# Editing a minibinder against Luminal-binding protein 3-like

Target, Luminal-binding protein 3-like from green plants: MVKEAEMFAEEDKKIKESINAKNRFENYVYNMKSTINDKDKLADKIESDDKEMMESALKEAMEWLDDNQKAEKEDFDEKLKELEQVCNPIIKKVYDKSGGARSPSESDDDDDNIHEL

Starting binder: HKKKKKKKKKLRRRIERLERMLSTLNNMFFNLLIKILSGDATEKTRKRAHRVAKMIDRVEARLERAQQ

This is the structural model for those sequences.
């Protein structure tokens, strides 16, 4: 009885972890896809080659998700990592090109915040 | 033999920590960037995005060195 209860609790934890990992993966995929196709967000700010690369990776991720709805946490985490390795550098590149240097005075805040006031 | 195995395990754990940190920072950064581009950003949001971008650069440099 106690041993069986511990086994069910362990299995229930594994299922919850898988659902949480699936949700993180789905959220990333759909939020990224929505953002790079929204003209008010990033659609017009991504170079065409970079956007094509992101769209290809997102399409592959969505197809995998359709076929793997009941995958384990480790499977979702691995797929998310693969997708992040493609998309995250491109997002950073967009920021760097559009205004990363637009706030150089803000980097000085780290030094001067104490004695300017 | 034992010394080499311990050193390799320590390096692998360092890489894993850096990768988790980088994943977290990139997720934070993406959300901040969306606010900036949507026009919903305060000056505090812009400063935070700049700081997170710099942290990402530092973590990436450390990760690159660790993987050499």
């Amino acid at each position: 009885m106690v041993k069986e209860a511990e086994m069910f609790a362990e299995e229930d934890k594994k299922i919850k972890e898988s659902i949480n990992a699936k949700n993180r993966f789905e959220n990333y995929v759909y939020n990224m896809k929505s953002t790079i196709n929204d003209k008010d967000k990033l659609a017009d700010k991504i170079e065409s080659d970079d956007k094509e690369m992101m769209e290809s990776a997102l399409k592959e991720a969505m197809e995998w998700l359709d076929d793997n709805q009941k995958a384990e946490k480790e499977d979702f985490d691995e797929k998310l990592k693969e997708l992040e390795q493609v998309c995250n550098p491109i997002i950073k590149k967009v920021y760097d090109k559009s205004g990363g240097a637009r706030s150089p005075s803000e980097s000085d805040d780290d030094d001067d915040n104490i004695h300017e006031l | 033999h034992k010394k080499k195995k311990k050193k390799k395990k320590k390096l692998r754990r360092r890489i894993e920590r850096l990768e988790r940190m980088l994943s977290t920072l990139n997720n934070m950064f993406f959300n901040l960037l969306i606010k900036i581009l949507s026009g919903d950003a305060t000056e505090k949001t812009r400063k935070r995005a700049h700081r997170v971008a710099k942290m990402i650069d530092r973590v990436e440099a450390r990760l690159e060195r660790a993987q050499q």

Every structure and binding outcome here is a computational prediction, and none comes from an assay.

## Variant 1

Should I prioritize histidine 50 to arginine when choosing binders to make?

Prediction: No particular reason; binding is about unchanged. On the binder's second helix, His50 only grazes the target. Arginine packs against target Ala101 and Glu106, hydrogen-bonds to the Glu106 backbone and forms a salt bridge with Asp108. These contacts bring no clear gain, so the starting binder remains the best design so far.

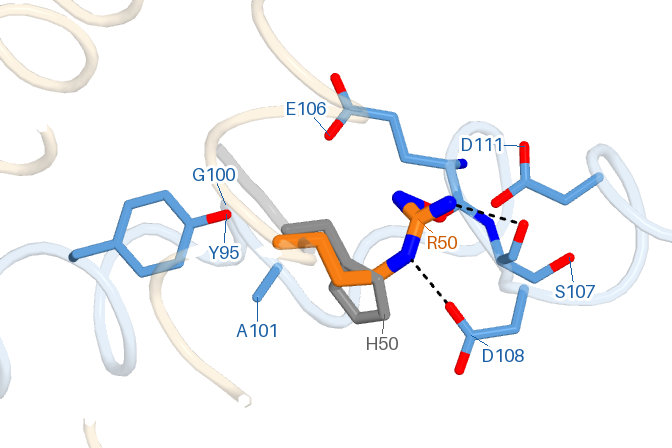
Histidine 50 to arginine, with the old side chain gray, the new one orange and target residues, including Ala101, Glu106 and Asp108, blue. Here and below, any dashes link polar atoms that lie close in one sampled model; some don't hold up in repeat predictions, and the text doesn't count them.

## Variant 2

What is the verdict on leucine 37 to valine together with alanine 53 to glutamine?

Prediction: Neutral. On the first helix, Leu37 lies against target loop residues Lys41, Leu42 and Lys45; the shorter valine keeps only the first two. Gln53, on the second helix, rests on target Tyr95 as alanine does. The binder shifts, and its Leu33 gains target Ile91 and Val94, perhaps offsetting the loss. Neither edit is kept.

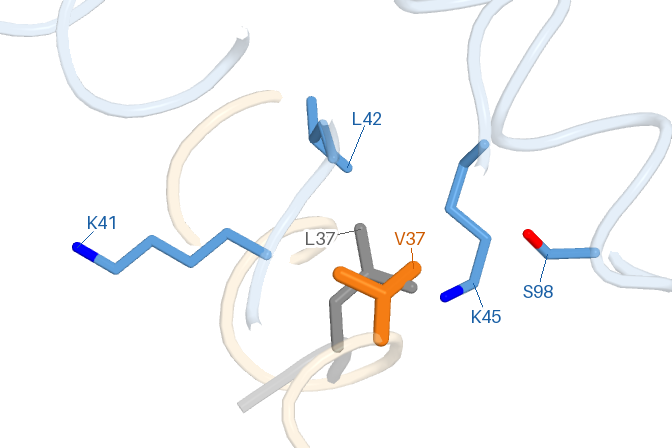
Leucine 37 to valine, with target Lys41, Leu42 and Lys45.

## Variant 3

Would leucine 33 to isoleucine change how the binder holds the target?

Prediction: No, essentially not. This first-helix position keeps target Tyr95 and adds Ile91. However, the pose moves, breaking the salt bridge from binder Glu19 to target Lys81 and the hydrogen bond from binder Ser23 to target Glu84. Gains and losses may cancel, and Leu33 stays.

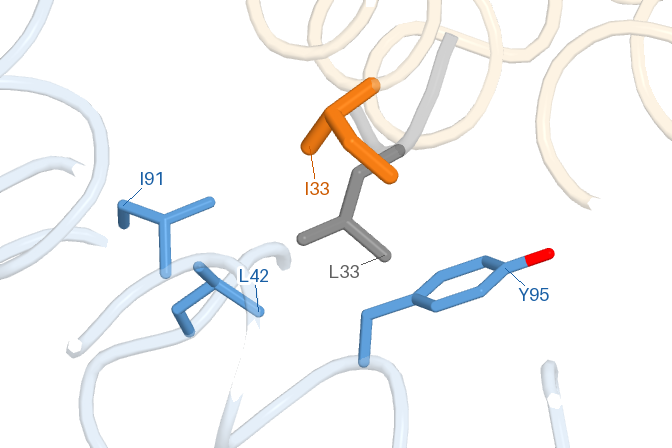
Leucine 33 to isoleucine, with target Leu42, Ile91 and Tyr95.

## Variant 4

Should I prioritize isoleucine 56 to alanine?

Prediction: No; binding falls sharply, and the model cannot place the binder reliably. Ile56, on the second helix, only brushes target Lys92, too little to explain such a drop. Its bulk may help support the binder's own helices. Ile56 stays.

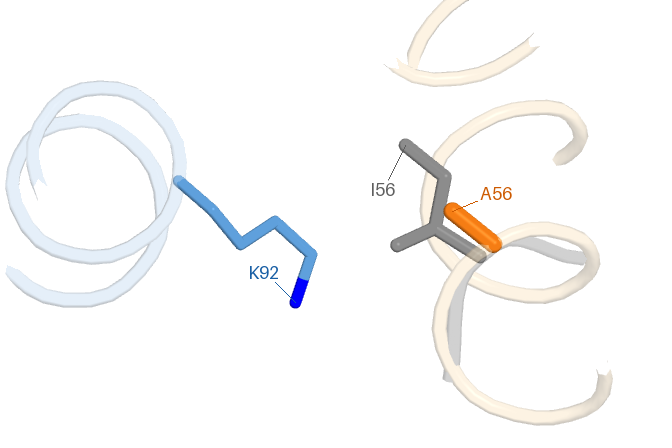
Isoleucine 56 to alanine beside target Lys92, with the variant laid onto the earlier design's pose.

## Variant 5

What is the verdict on aspartate 57 to methionine?

Prediction: Detrimental. Asp57, on the second helix, forms a salt bridge with target Lys92. Uncharged methionine cannot supply that pairing, which plausibly explains the decline, although no dependable pose emerges to confirm it. Asp57 is retained.

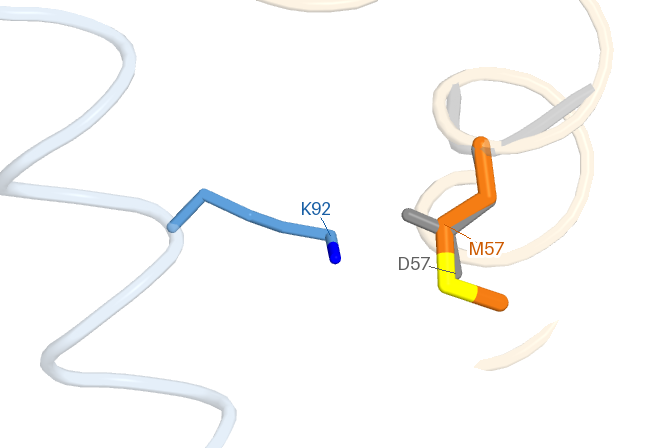
Aspartate 57 to methionine beside target Lys92, with the variant laid onto the earlier design's pose.

## Variant 6

Would leucine 37 to lysine make the binder bind any differently?

Prediction: Yes, more weakly, and its placement becomes uncertain. Leucine offers a nonpolar surface to target Leu42 and the flanking Lys41 and Lys45. A positive charge among those lysines probably meets repulsion. The edit is dropped.

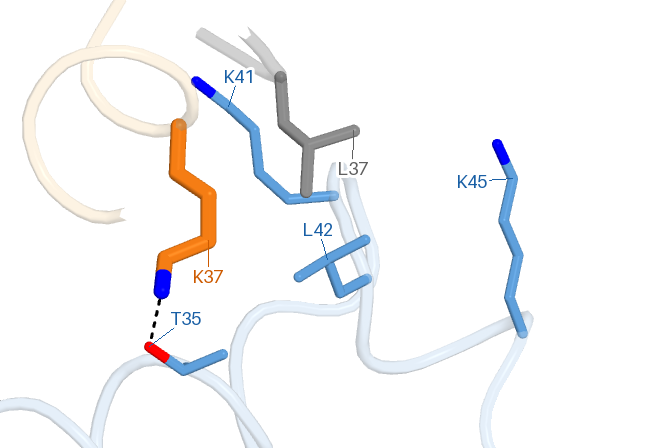
Leucine 37 to lysine, with target Thr35, Lys41, Leu42 and Lys45.

## Variant 7

Does leucine 37 to isoleucine deserve priority?

Prediction: Not particularly; binding holds about level. Like valine, isoleucine keeps target Lys41 and Leu42 while giving up Lys45. The loop seems to accept several branched nonpolar side chains, with the Lys45 contact dispensable. Leu37 stays.

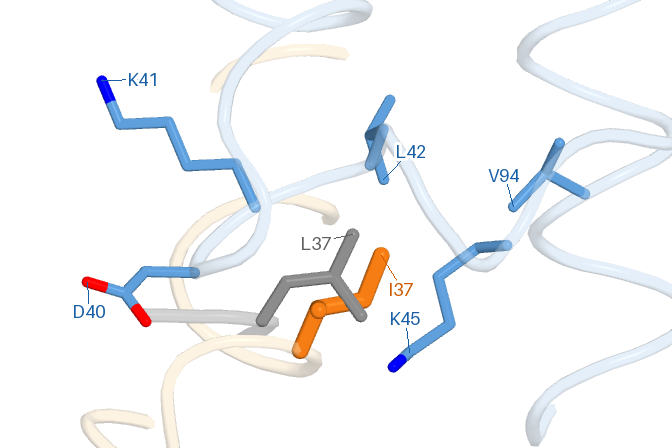
Leucine 37 to isoleucine, with target Lys41, Leu42 and Lys45.

## Variant 8

What is the verdict on histidine 50 to threonine?

Prediction: Detrimental, with no trustworthy pose. Histidine makes only glancing contact with target Tyr95, Gly100, Ser103 and Glu106, so lost packing explains little. Since arginine is tolerated, the position may need a longer side chain, or threonine's branching near the backbone may strain the helix. His50 stays.

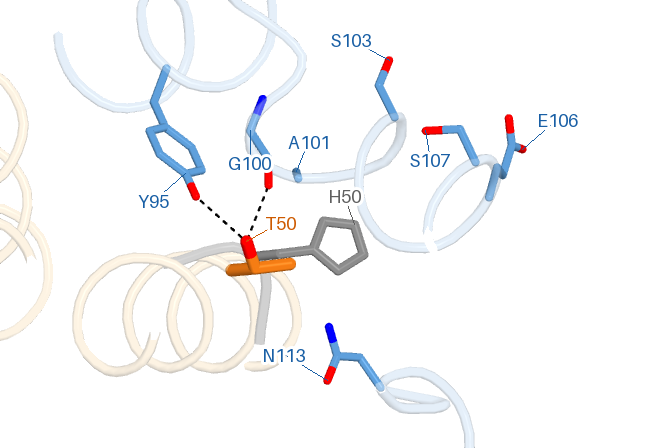
Histidine 50 to threonine, with target Tyr95, Gly100, Ser103 and Glu106.

## Variant 9

Would phenylalanine 30 to asparagine, with lysine 54 to methionine, alter binding?

Prediction: Yes, it is much weaker, and the model settles on no clear arrangement. Phe30, on the first helix, packs against target Asn31, Met32, Thr35 and Ile91, while Lys54, on the second, has no lasting target contact. Trading a broad nonpolar ring for a small amide is the likelier cause, but the edits are not separated. Both are discarded.

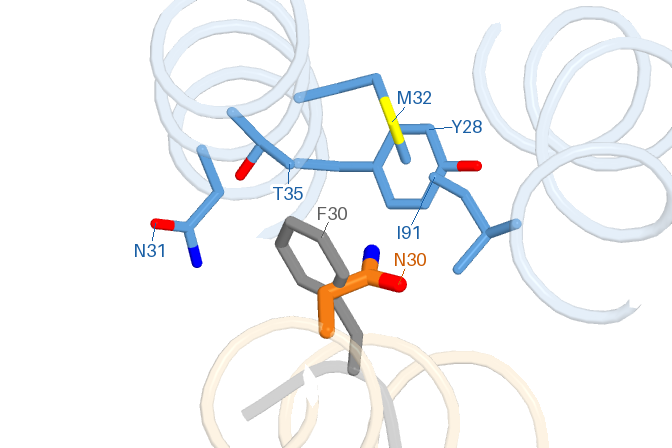
Phenylalanine 30 to asparagine, with target Asn31, Met32, Thr35 and Ile91.

## Variant 10

Should I prioritize lysine 5 to proline together with asparagine 26 to tyrosine?

Prediction: Yes; binding rises. Both positions lie on the first helix, though neither lysine nor proline at 5 steadily touches the target. Asn26 packs against target Asn88, and tyrosine also reaches Lys92, whose long hydrocarbon stem can suit an aromatic ring. As the pose shifts, binder Ile56 settles against target Lys92 and binder Leu33 leaves target Tyr95. Tyrosine is the more plausible contributor, but the gain belongs to the pair. This becomes the best design so far.

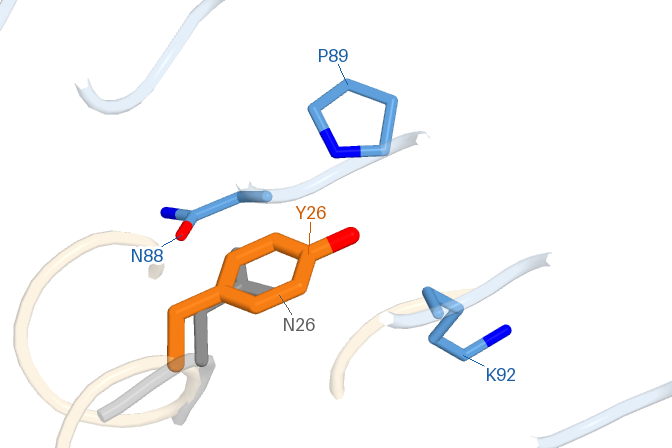
Asparagine 26 to tyrosine, with target Asn88, Pro89 and Lys92.

## Variant 11

What is the verdict on serine 38 to arginine?

Prediction: Detrimental. Ser38, on the first helix, skims target Lys41. Arginine skims target Asp40 instead, without forming a salt bridge, and the shifted binder regains contact between its Leu33 and target Tyr95. The contacts do not explain the decline, though added positive charge near the loop's lysines could contribute. Ser38 stays.

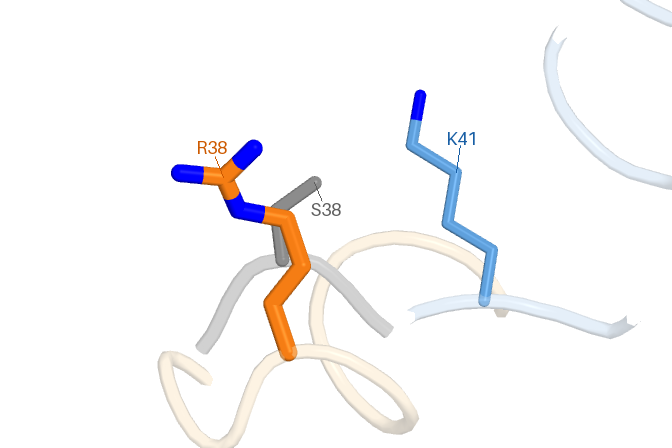
Serine 38 to arginine, with target Lys41.

## Variant 12

Would alanine 49 to lysine leave the binder binding any differently?

Prediction: Yes, far more weakly, with no reliable docking position. Ala49, on the second helix, lightly touches target Tyr95. A long, charged side chain may not fit where the binder closes around that ring. Ala49 is retained.

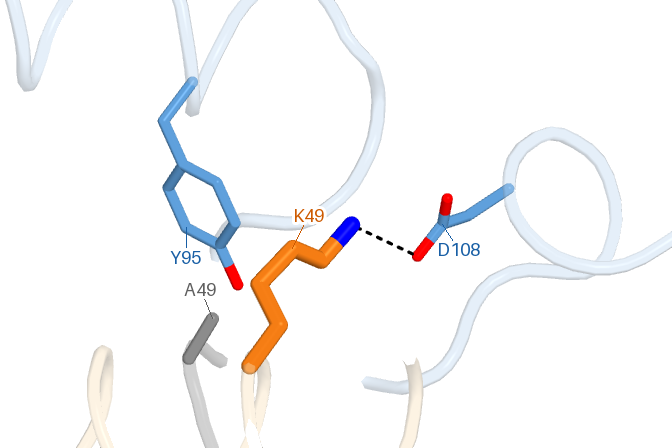
Alanine 49 to lysine, with target Tyr95 and Asp108.

## Variant 13

Should I prioritize phenylalanine 29 to serine together with isoleucine 56 to leucine?

Prediction: No; binding falls steeply. Phe29, on the first helix, packs against target Lys92 and Tyr95, whereas serine keeps only Tyr95. Leu56 also loses isoleucine's contact with Lys92. The binder shifts and its Leu33 picks up target Leu42 and Val94, apparently too little to compensate for the packing lost around Lys92. Either edit could be responsible, and neither is kept.

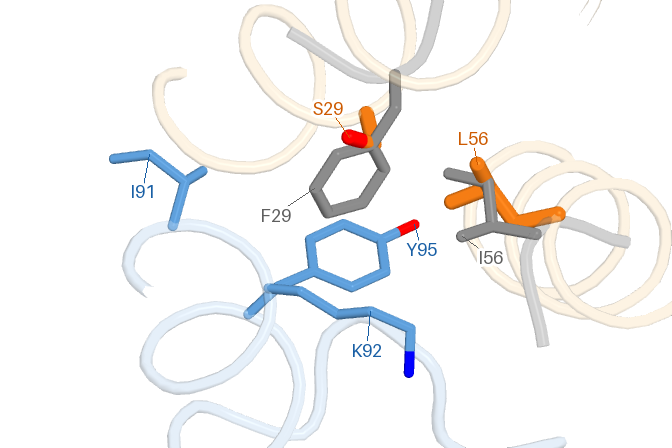
Phenylalanine 29 to serine and isoleucine 56 to leucine, with target Ile91, Lys92 and Tyr95.

## Variant 14

What is the verdict on phenylalanine 30 to glycine together with isoleucine 56 to valine?

Prediction: Strongly detrimental. In the best design so far, Phe30 lies against target Asn31 and Met32. Glycine loses both contacts and also tends to loosen helices. Val56 still touches target Lys92, and in the shifted pose binder Leu33 gains target Ile91 and Tyr95. Suspicion again falls on losing the ring, though valine may share the blame. Both edits are dropped.

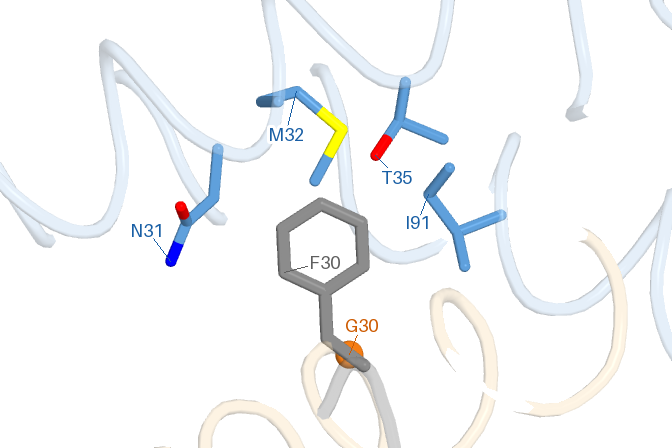
Phenylalanine 30 to glycine, with target Asn31, Met32, Thr35 and Ile91.

## Variant 15

Would alanine 53 to valine change how strongly the binder binds?

Prediction: Yes, it binds more strongly. Ala53 now touches target Lys92 and Tyr95, while valine packs only against Tyr95. The binder resettles: Phe29 and Phe30 gain target Ile91 and Leu33 regains target Tyr95, although Ile56 leaves target Lys92. Compact nonpolar bulk may seat the binder better than alanine or the longer, polar glutamine of variant 2. Val53 joins Pro5 and Tyr26 in the best design so far.

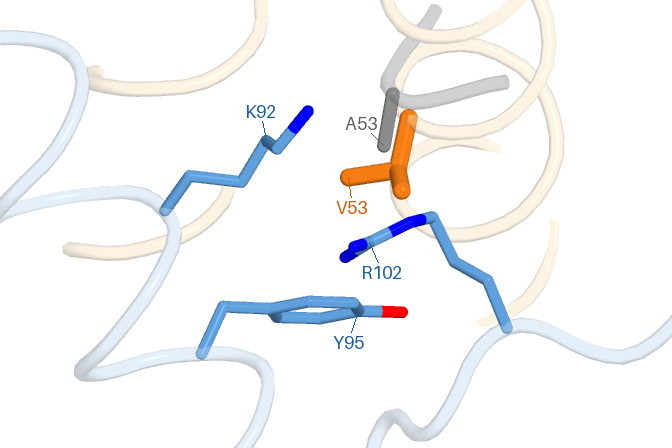
Alanine 53 to valine, with target Lys92, Tyr95 and Arg102.

## Variant 16

Is tyrosine 26 to glutamine worth prioritizing?

Prediction: No; binding drops sharply. Tyrosine packs against target Asn88 and Lys92, but glutamine merely grazes Glu84 and Asn88. The pose shifts, breaking the polar links to target Lys81 and Glu84, parting binder Phe29 from target Lys92 and bringing like charges together. With Pro5 unchanged, this single edit suggests that the ring steadies the wider interface. Tyr26 stays.

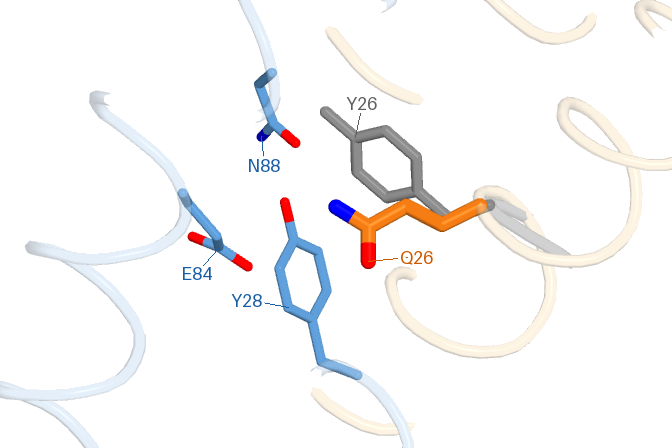
Tyrosine 26 to glutamine, with target Tyr28, Glu84 and Asn88 and the old binder laid onto the new pose.

## Variant 17

What is the verdict on phenylalanine 29 to leucine?

Prediction: Beneficial. Leucine gives up target Ile91 but keeps Lys92 and Tyr95. Meanwhile, binder Leu33 gains target Val94, and binder Ile36 and Ala49 pack against target Tyr95. A smaller nonpolar side chain may let these neighbors close in while preserving the Lys92 contact that serine loses. The edit is kept.

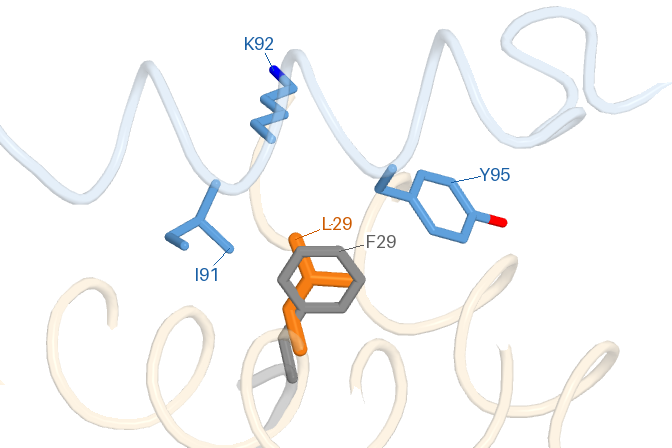
Phenylalanine 29 to leucine, with target Ile91, Lys92 and Tyr95.

## What this target wants from a binder

The best design overall is variant 17, carrying Pro5, Tyr26, Leu29 and Val53. Its interface is confidently modelled, and it is predicted to bind far better than the starting binder.

Final sequence: HKKKPKKKKKLRRRIERLERMLSTLYNMLFNLLIKILSGDATEKTRKRAHRVVKMIDRVEARLERAQQ

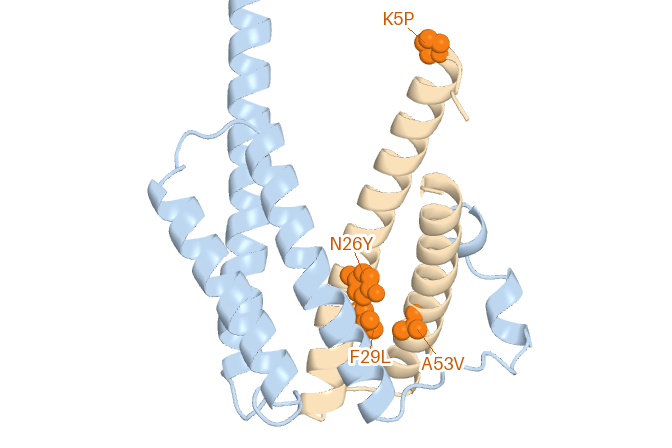
The whole final complex, with the target pale blue, the binder pale orange and side chains that differ from the start as orange spheres.

The predictions favor nonpolar packing around target Tyr95, supplied by binder Leu29, Leu33, Ile36, Ala49 and Val53. Fit seems to matter more than size, since position 29 benefits from shrinking to leucine and position 53 from growing to valine. Around target Lys92, they favor packing from binder Tyr26, Leu29 and Ile56, with salt bridges from Asp57 and the untested Glu60.

They also favor keeping binder Phe30 against target Asn31, Met32, Thr35 and Ile91, although both of its replacements come with a second edit. Binder position 37 suits a branched nonpolar residue beside target Leu42. Binder Glu19 and Ser23 add polar links to target Lys81 and Glu84, and binder Met21, Ile34 and Met55 add packing, but none of these is edited.

The predictions disfavor lysine at binder positions 37 and 49, arginine at 38, threonine at 50, glutamine at 26, alanine at 56 and methionine at 57. An extra contact is not enough by itself: Arg50 adds a salt bridge and a hydrogen bond, yet leaves predicted binding about where it starts.